Side-chain preferences of a minibinder against a tetratricopeptide repeat protein

The target is a tetratricopeptide repeat protein from Pseudoalteromonas.

Target sequence: MKYIYIGLLVLLFSGCSSSHLQQTEPKVNLVEIENRAEAAYLAGHLDMAEGLYRQLIKLKDSYPPAWFRLGNIYTRTNRLDAAISAYQRCIQLDVEHDKAWYNLAIARMRQATEVLIEAQKHLDENSAGKAQMDELFIQLMRLQTGKKD

Starting minibinder sequence: MTKEERKKKAKRLVGKALRGEWPLRSLSLDDAMSPEEKLKELKELQKFVDEVLEEFKKVDGFVVKKARKAFEALKDALDAAAEVVEEQIKEESQ

Backbone model:
Amino acid sequence: MKYIYIGLLVLLFSGCSSSHLQQTEPKVNLVEIENRAEAAYLAGHLDMAEGLYRQLIKLKDSYPPAWFRLGNIYTRTNRLDAAISAYQRCIQLDVEHDKAWYNLAIARMRQATEVLIEAQKHLDENSAGKAQMDELFIQLMRLQTGKKD
Amino acid sequence: MTKEERKKKAKRLVGKALRGEWPLRSLSLDDAMSPEEKLKELKELQKFVDEVLEEFKKVDGFVVKKARKAFEALKDALDAAAEVVEEQIKEESQ
């Protein structure tokens, strides 16, 4: 809390429009922002959680837990390119982050499946290529459910 | 399953995917899965992706090229994830 008193003193000498008061409380605000972000995330309020985690990375961009949670939010809201980038940033900052490596693989699996779906839209219904892609898609679904044929 | 039954199943599954009803939802992002459970899932996915990449060798064209690149990126991610989880298991068993 020592930075709160220093910030207040600087405002008295620097004028009332200074942003130093907000900057002199970033550590206390960072902890409270993170607690609010985690509570919103666990409650399923993903729009609120996203805003709070994005605020965290603006204030401290080298913070793996915030990048990890953003990756989860982007995946759950089907923003797969953003999810992959967020997990990759988390891993860049913490190469041993096992959950981020695992969740990156999940996001990549979902992305690869969407590529298959998009490809199927552009193939002639009776082409050999369409039949091959349909078969691969069925195999993908079967393995994920554990069911045969 | 007949060829026609497979086509009908594929169309139904594509419909679910377009509506956001992904079967991959069984892989939880925040799951408290043990490292051993994660590794089992990753190994199954690695095997499946290897099979998909082998099938891509049998089909030519622009569409296959895009899908192959996506599955190659997926394979790299699965391999890295499995390596990290394997190391976690070794450290926890020591």
């Amino acid at each position: 809390m020592k930075y709160i008193y220093i910030g207040l003193l600087v405002l008295l000498f620097s004028g009332c429009s200074s942003s130093h008061l907000q900057q002199t409380e970033p550590k206390v605000n960072l902890v409270e922002i993170e607690n609010r972000a985690e509570a919103a995330y666990l409650a399923g309020h993903l729009d609120m959680a996203e805003g709070l985690y994005r605020q965290l990375i603006k204030l401290k961009d080298s913070y793996p837990p915030a990048w990890f949670r953003l990756g989860n939010i982007y995946t759950r809201t089907n923003r797969l390119d953003a999810a992959i980038s967020a997990y990759q940033r988390c891993i860049q900052l913490d190469v041993e982050h096992d959950k981020a490596w695992y969740n990156l693989a999940i996001a990549r699996m979902r992305q690869a499946t969407e590529v298959l779906i998009e490809a199927q839209k552009h193939l002639d219904e009776n082409s050999a290529g369409k039949a091959q892609m349909d078969e691969l898609f069925i195999q993908l679904m079967r393995l994920q459910t554990g069911k045969k044929d | 399953m007949t060829k026609e039954e497979r086509k009908k199943k594929a169309k139904r599954l594509v419909g679910k995917a377009l509506r956001g009803e992904w079967p991959l939802r069984s892989l939880s992002l925040d799951d408290a899965m043990s490292p051993e459970e994660k590794l089992k899932e990753l190994k199954e996915l690695q095997k499946f992706v290897d099979e998909v990449l082998e099938e891509f060798k049998k089909v030519d064209g622009f569409v296959v090229k895009k899908a192959r690149k996506a599955f190659e990126a997926l394979k790299d991610a699965l391999d890295a994830a499995a390596e990290v989880v394997e190391e976690q298991i070794k450290e926890e068993s020591q």

All structures and outcomes described here are computed predictions, untested by experiment.

The starting design serves as the current lead for S28I/F48E. Binder S28 grazes target Y102, N103 and I106, while F48 rests against target Q139, L140 and L143. The mutant ranks far lower and is dropped. It cannot be placed reliably on the target, so its contacts are unknown. A charge beside two leucines may be costly, but the pair does not separate the two mutations.

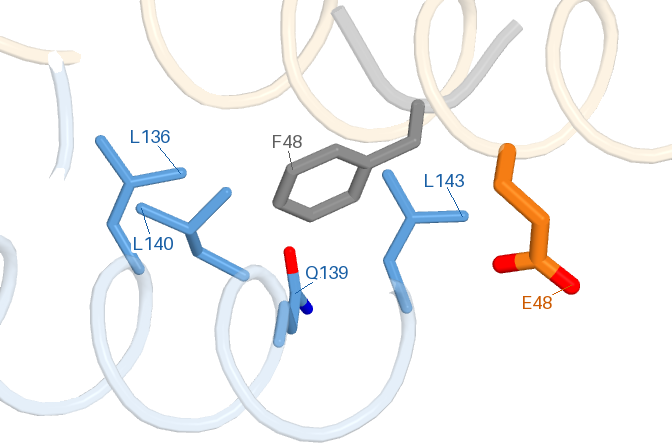
F48E near target L136, Q139, L140 and L143, with the old side chain gray, the new one orange and target residues blue. Throughout, dashed lines are the polar contacts of just the one model drawn; only those that persist from model to model count as bonds in the text.

In S26Y/K38W, binder S26 lies at the edge of target Q144, and K38 leans on target Y102. The predicted effect is strongly negative, leaving the lead unchanged. Again no dependable binding geometry emerges; one or both aromatic rings may be too bulky to fit.

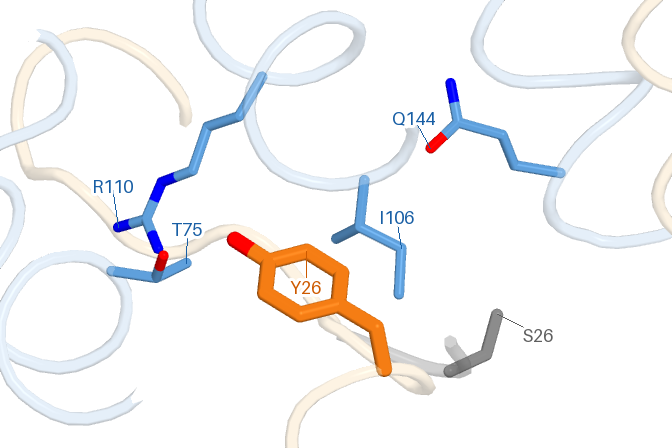
S26Y, overlaid on the earlier pose, with target T75, I106, R110 and Q144.

V63A trims a valine in binder helix 4 that contacts target A119. The mutant ranks higher and becomes the current lead. Alanine keeps that contact and adds target H122, although binder L78 loses target A105. Alanine suits helices better than β-branched valine does, which may contribute.

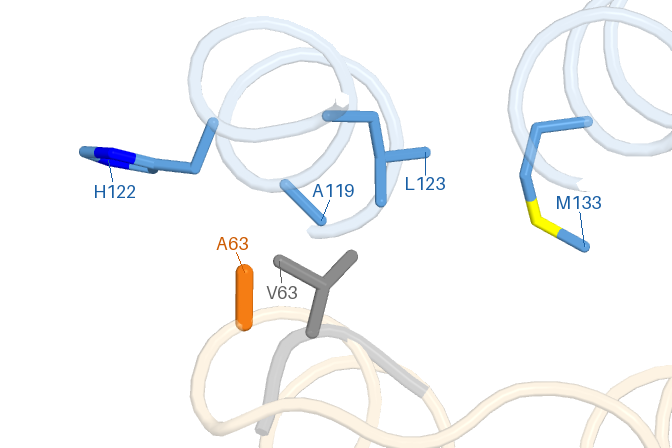
V63A with target A119, H122, L123 and M133.

M33Q replaces a binder loop methionine that only brushes target Y102. It is predicted to be damaging and is not kept. Glutamine touches Y102 just as lightly, so local contacts do not explain the result. Elsewhere, binder L29 and F48 lose target R76 and L136, respectively.

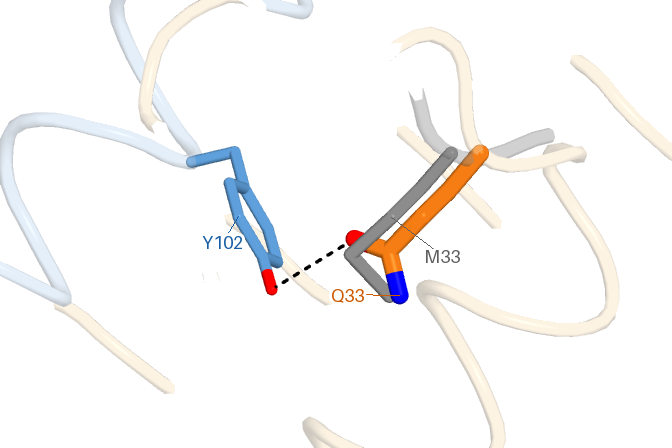
M33Q beside target Y102.

E41T/F48S alters binder helix 3, where E41 hydrogen-bonds to target Y102 and F48 covers target L136, Q139, L140 and L143. The pair is predicted to be tolerated, but does not displace the lead. T41 scarcely reaches Y102, while S48 forms a hydrogen bond with Q139. This bond, with new packing of binder D30 on target Y41 and binder M33 on Y102, may offset the losses.

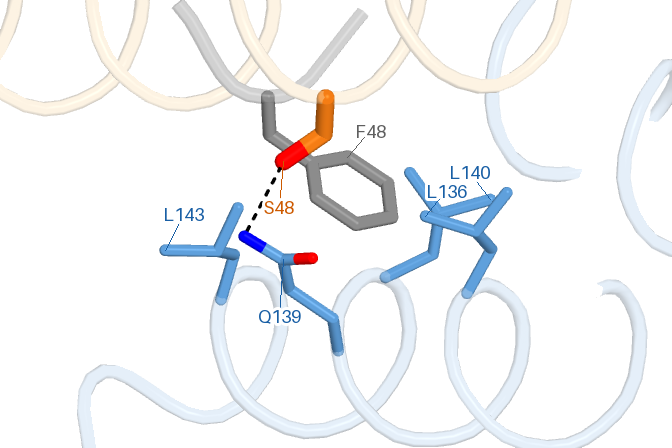
F48S with target L136, Q139, L140 and L143.

L18A shortens a leucine in binder helix 1 that sits against target I117. The ranking is essentially unchanged, and the lead retains leucine. Alanine makes only glancing contact with I117, suggesting that this packing is dispensable.

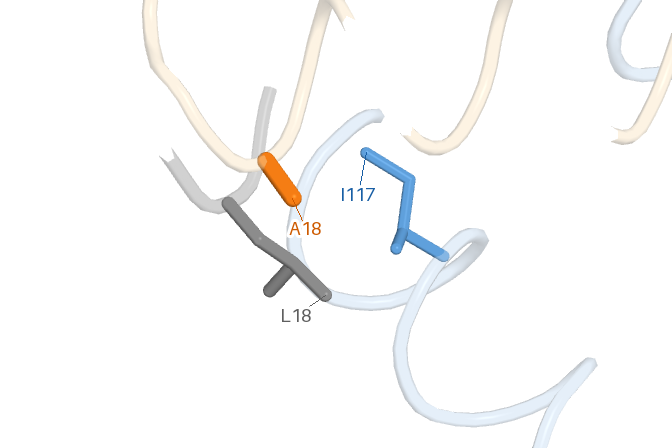
L18A beside target I117.

S28I, now alone, replaces the serine in binder helix 2 that skims target Y102 and N103. The predicted effect is neutral, and the mutation is not adopted. Isoleucine lightly touches target N72, T75 and N103, and binder K38 gains a salt bridge to target D98. This points toward F48E as the source of the earlier damage, although the lead has since changed.

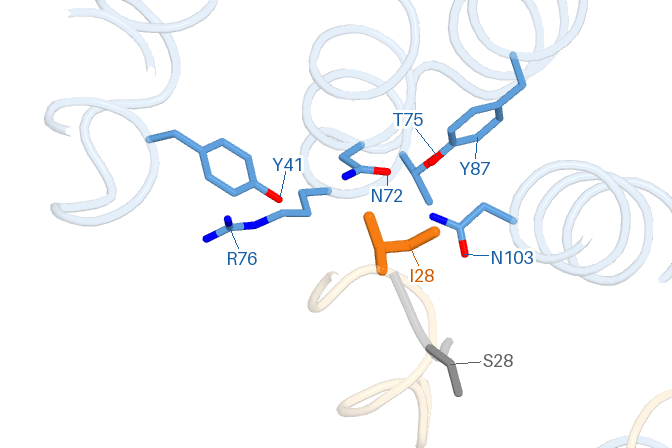
S28I, with the old binder overlaid on the new pose, near target N72, T75 and N103.

A17V/L74Y enlarges binder A17, in marginal contact with target I117, and L74, which lies against target R108 and M109. This mutant ranks far lower and is discarded. V17 now meets target I117 and M141, and Y74 keeps both of leucine's partners, while binder L29 and F48 lose target R76 and L136. Added bulk at either site may push the helices out of register.

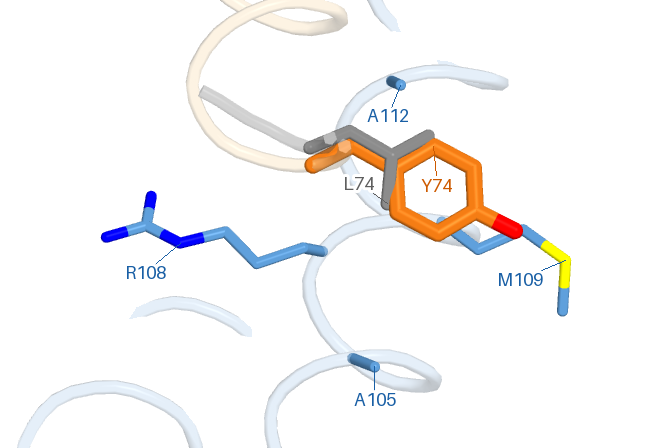
L74Y with target A105, R108, M109 and A112.

L74A shrinks the same helix 4 leucine facing target R108 and M109. It is predicted to be advantageous and joins V63A in the current lead. Alanine holds both contacts, and binder V49, A67 and L78 gain target M109, L116 and A105, respectively, though some contacts of helix 1 and the following loop disappear. A small side chain plausibly lets helix 4 settle closer to the target.

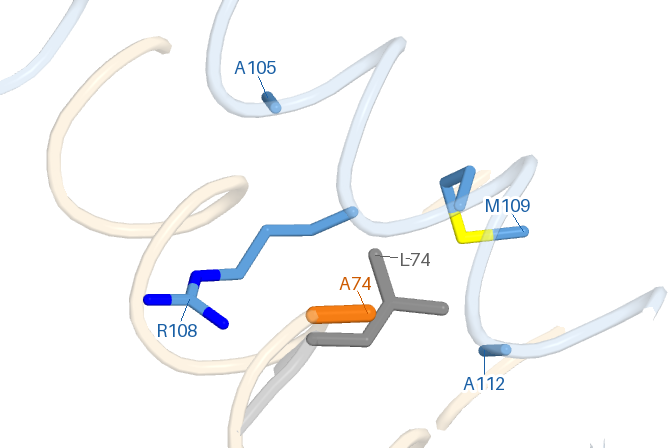
L74A with target A105, R108, M109 and A112.

D76K reverses a charge on binder helix 4 at a site without persistent target contact. The mutant ranks about level with the lead, which stands. Lysine also finds no lasting partner, consistent with a position outside the interface.

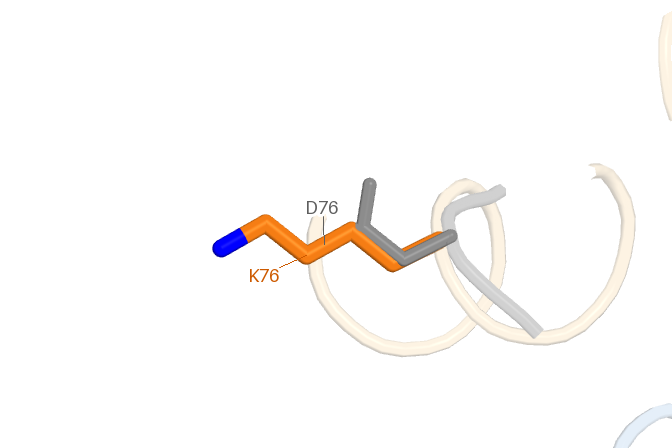
D76K, with no target residue near enough to draw.

S28I/F48E is next applied to the lead carrying V63A/L74A, where binder S28 grazes target Y102 and F48 contacts target M109, L140 and L143. Here the pair is predicted to be tolerated, though it is not carried forward. I28 remains peripheral, and E48 retains only L143. The contrast with the starting design suggests that the two alanines make the interface less reliant on F48.

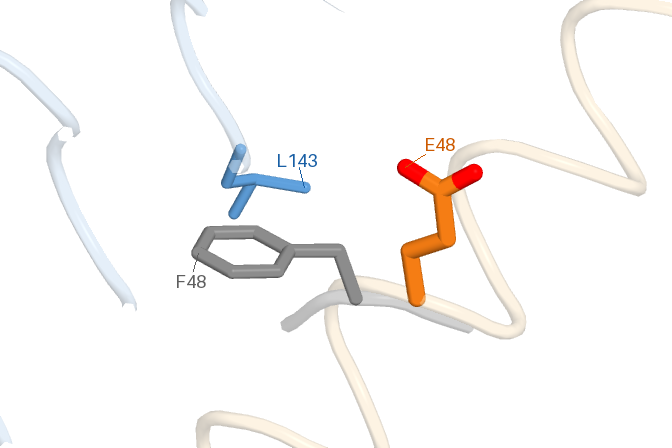
F48E beside target L143, with the old binder overlaid on the new pose.

L13R puts a charge in binder helix 1, where leucine nestles against target F137 and M141. The ranking hardly moves, and the lead is retained. Arginine loses F137 but keeps M141, perhaps because its aliphatic stem partly substitutes for leucine.

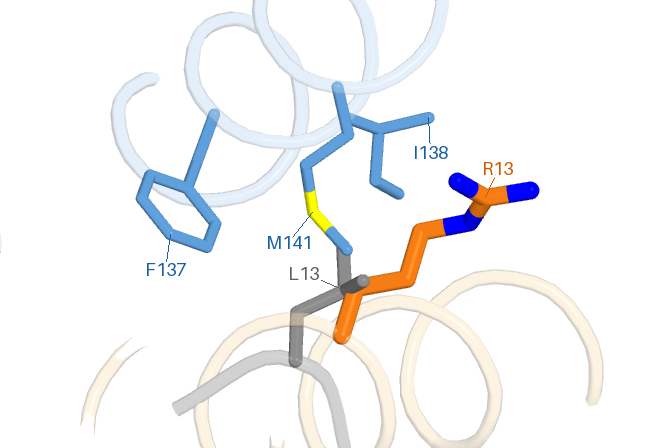
L13R with target F137, I138 and M141.

D30F/A63L changes binder D30, which now lacks a stable target partner, and A63, which now only skims target A119 and L123. The predicted effect is positive, and both mutations enter the current lead. F30 lies against target K99 and Y102, and L63 against target V115 and A119. Binder G20 and L24 also gain backbone hydrogen bonds to target R110 and Q144. Added nonpolar packing is a likely reason, but neither mutation can be credited alone.

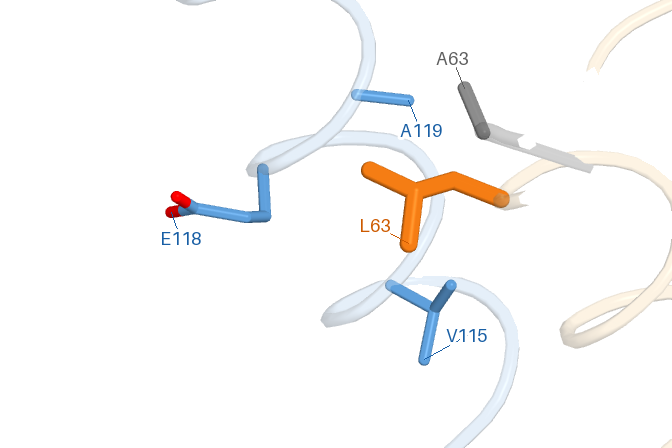
A63L, with the old binder overlaid on the new pose, near target V115, E118 and A119.

K3G removes a side chain near the binder's N terminus that brushes target E125 and N126. The predicted effect is neutral, so lysine stays. Glycine makes no sustained contact, implying that the lysine contributes little.

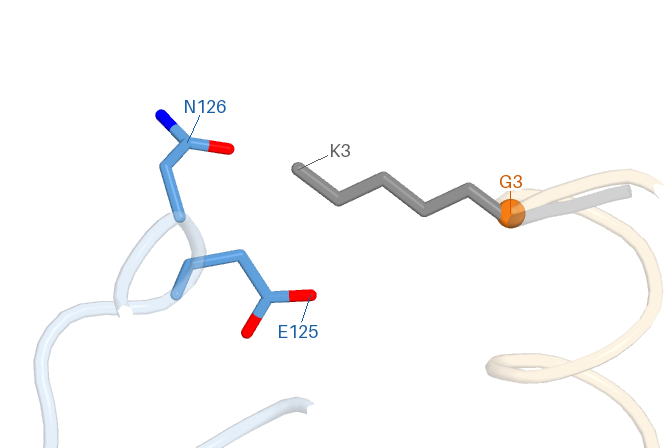
K3G with target E125 and N126.

E55D/L63Y alters binder E55, which touches target Q139, and L63, which sits on target V115 and A119. The mutant ranks lower and is set aside. D55 hydrogen-bonds to Q139, and Y63 adds packing on target E118 and a hydrogen bond to target H122. However, binder A10, R12 and L13 lose target F137, M141 and L140, so the local gains may come at the cost of shifting helix 1.

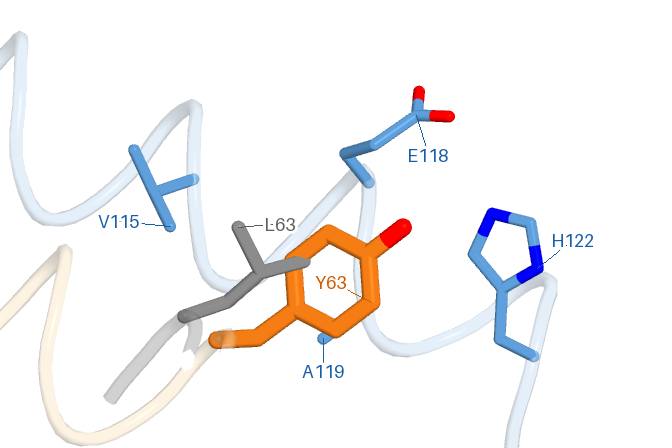
L63Y with target V115, E118, A119 and H122.

F30Y/A74Q modifies binder F30, packed against target K99 and Y102, and A74, against target A105 and M109. The pair is predicted to be damaging, and the lead is unchanged. Y30 adds a hydrogen bond to target D98 and Q74 reaches target R108, but binder A10, L13 and G20 lose target F137, L140 and R110. Renewed crowding at position 74 would fit the earlier mutants, although F30Y may share responsibility.

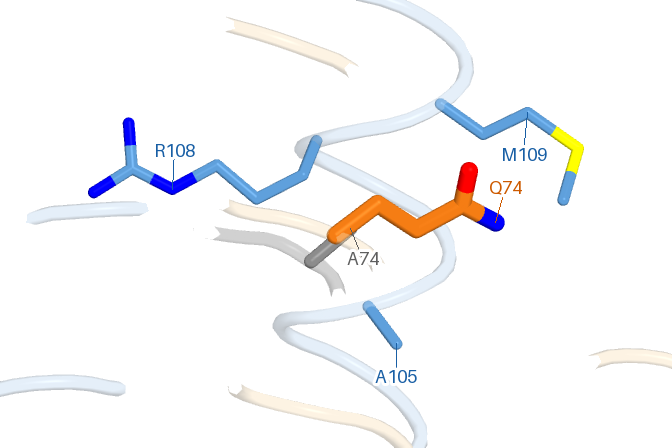
A74Q with target A105, R108 and M109.

The best design overall carries D30F/V63L/L74A relative to the start. It ranks far higher than the starting design, and its interface is predicted with confidence.

Final sequence: MTKEERKKKAKRLVGKALRGEWPLRSLSLFDAMSPEEKLKELKELQKFVDEVLEEFKKVDGFLVKKARKAFEAAKDALDAAAEVVEEQIKEESQ

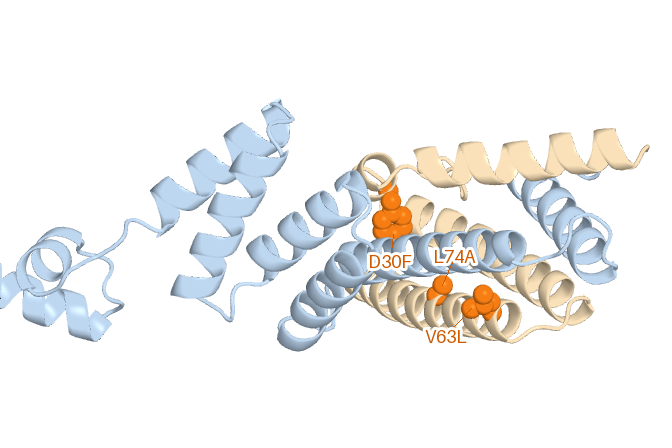
The final complex, with the target pale blue, the binder pale orange and side chains that differ from the start as orange spheres.

The predictions favor a binder whose helix 4 presents small side chains to the target helix running from W101 to A119. Binder alanines 67, 70, 73, 74, 77, 80 and 81 line this face, with the clearest evidence at position 74, opposite target A105 and M109. At binder position 63, alanine ranks above valine, while leucine is favored when paired with phenylalanine at position 30, against target K99 and Y102.

In the modelled complex, larger nonpolar residues complete the interface: binder L13, V14 and W22 cover target T113, I117, F137, L140 and M141, and binder L45, F48, V49 and F71 surround target M109. Binder D31, K38 and Q88 supply polar contacts to target K99 and D98. Binder positions 3, 13, 18, 28 and 76 tolerate the substitutions tried, whereas position 48 accepts glutamate only in an already improved design. The predictions argue against bulk at position 74, against M33Q, and against the pairs S26Y/K38W, A17V/L74Y, E55D/L63Y and F30Y/A74Q. They appear to favor a close overall fit above extra hydrogen bonds that come with lost packing elsewhere.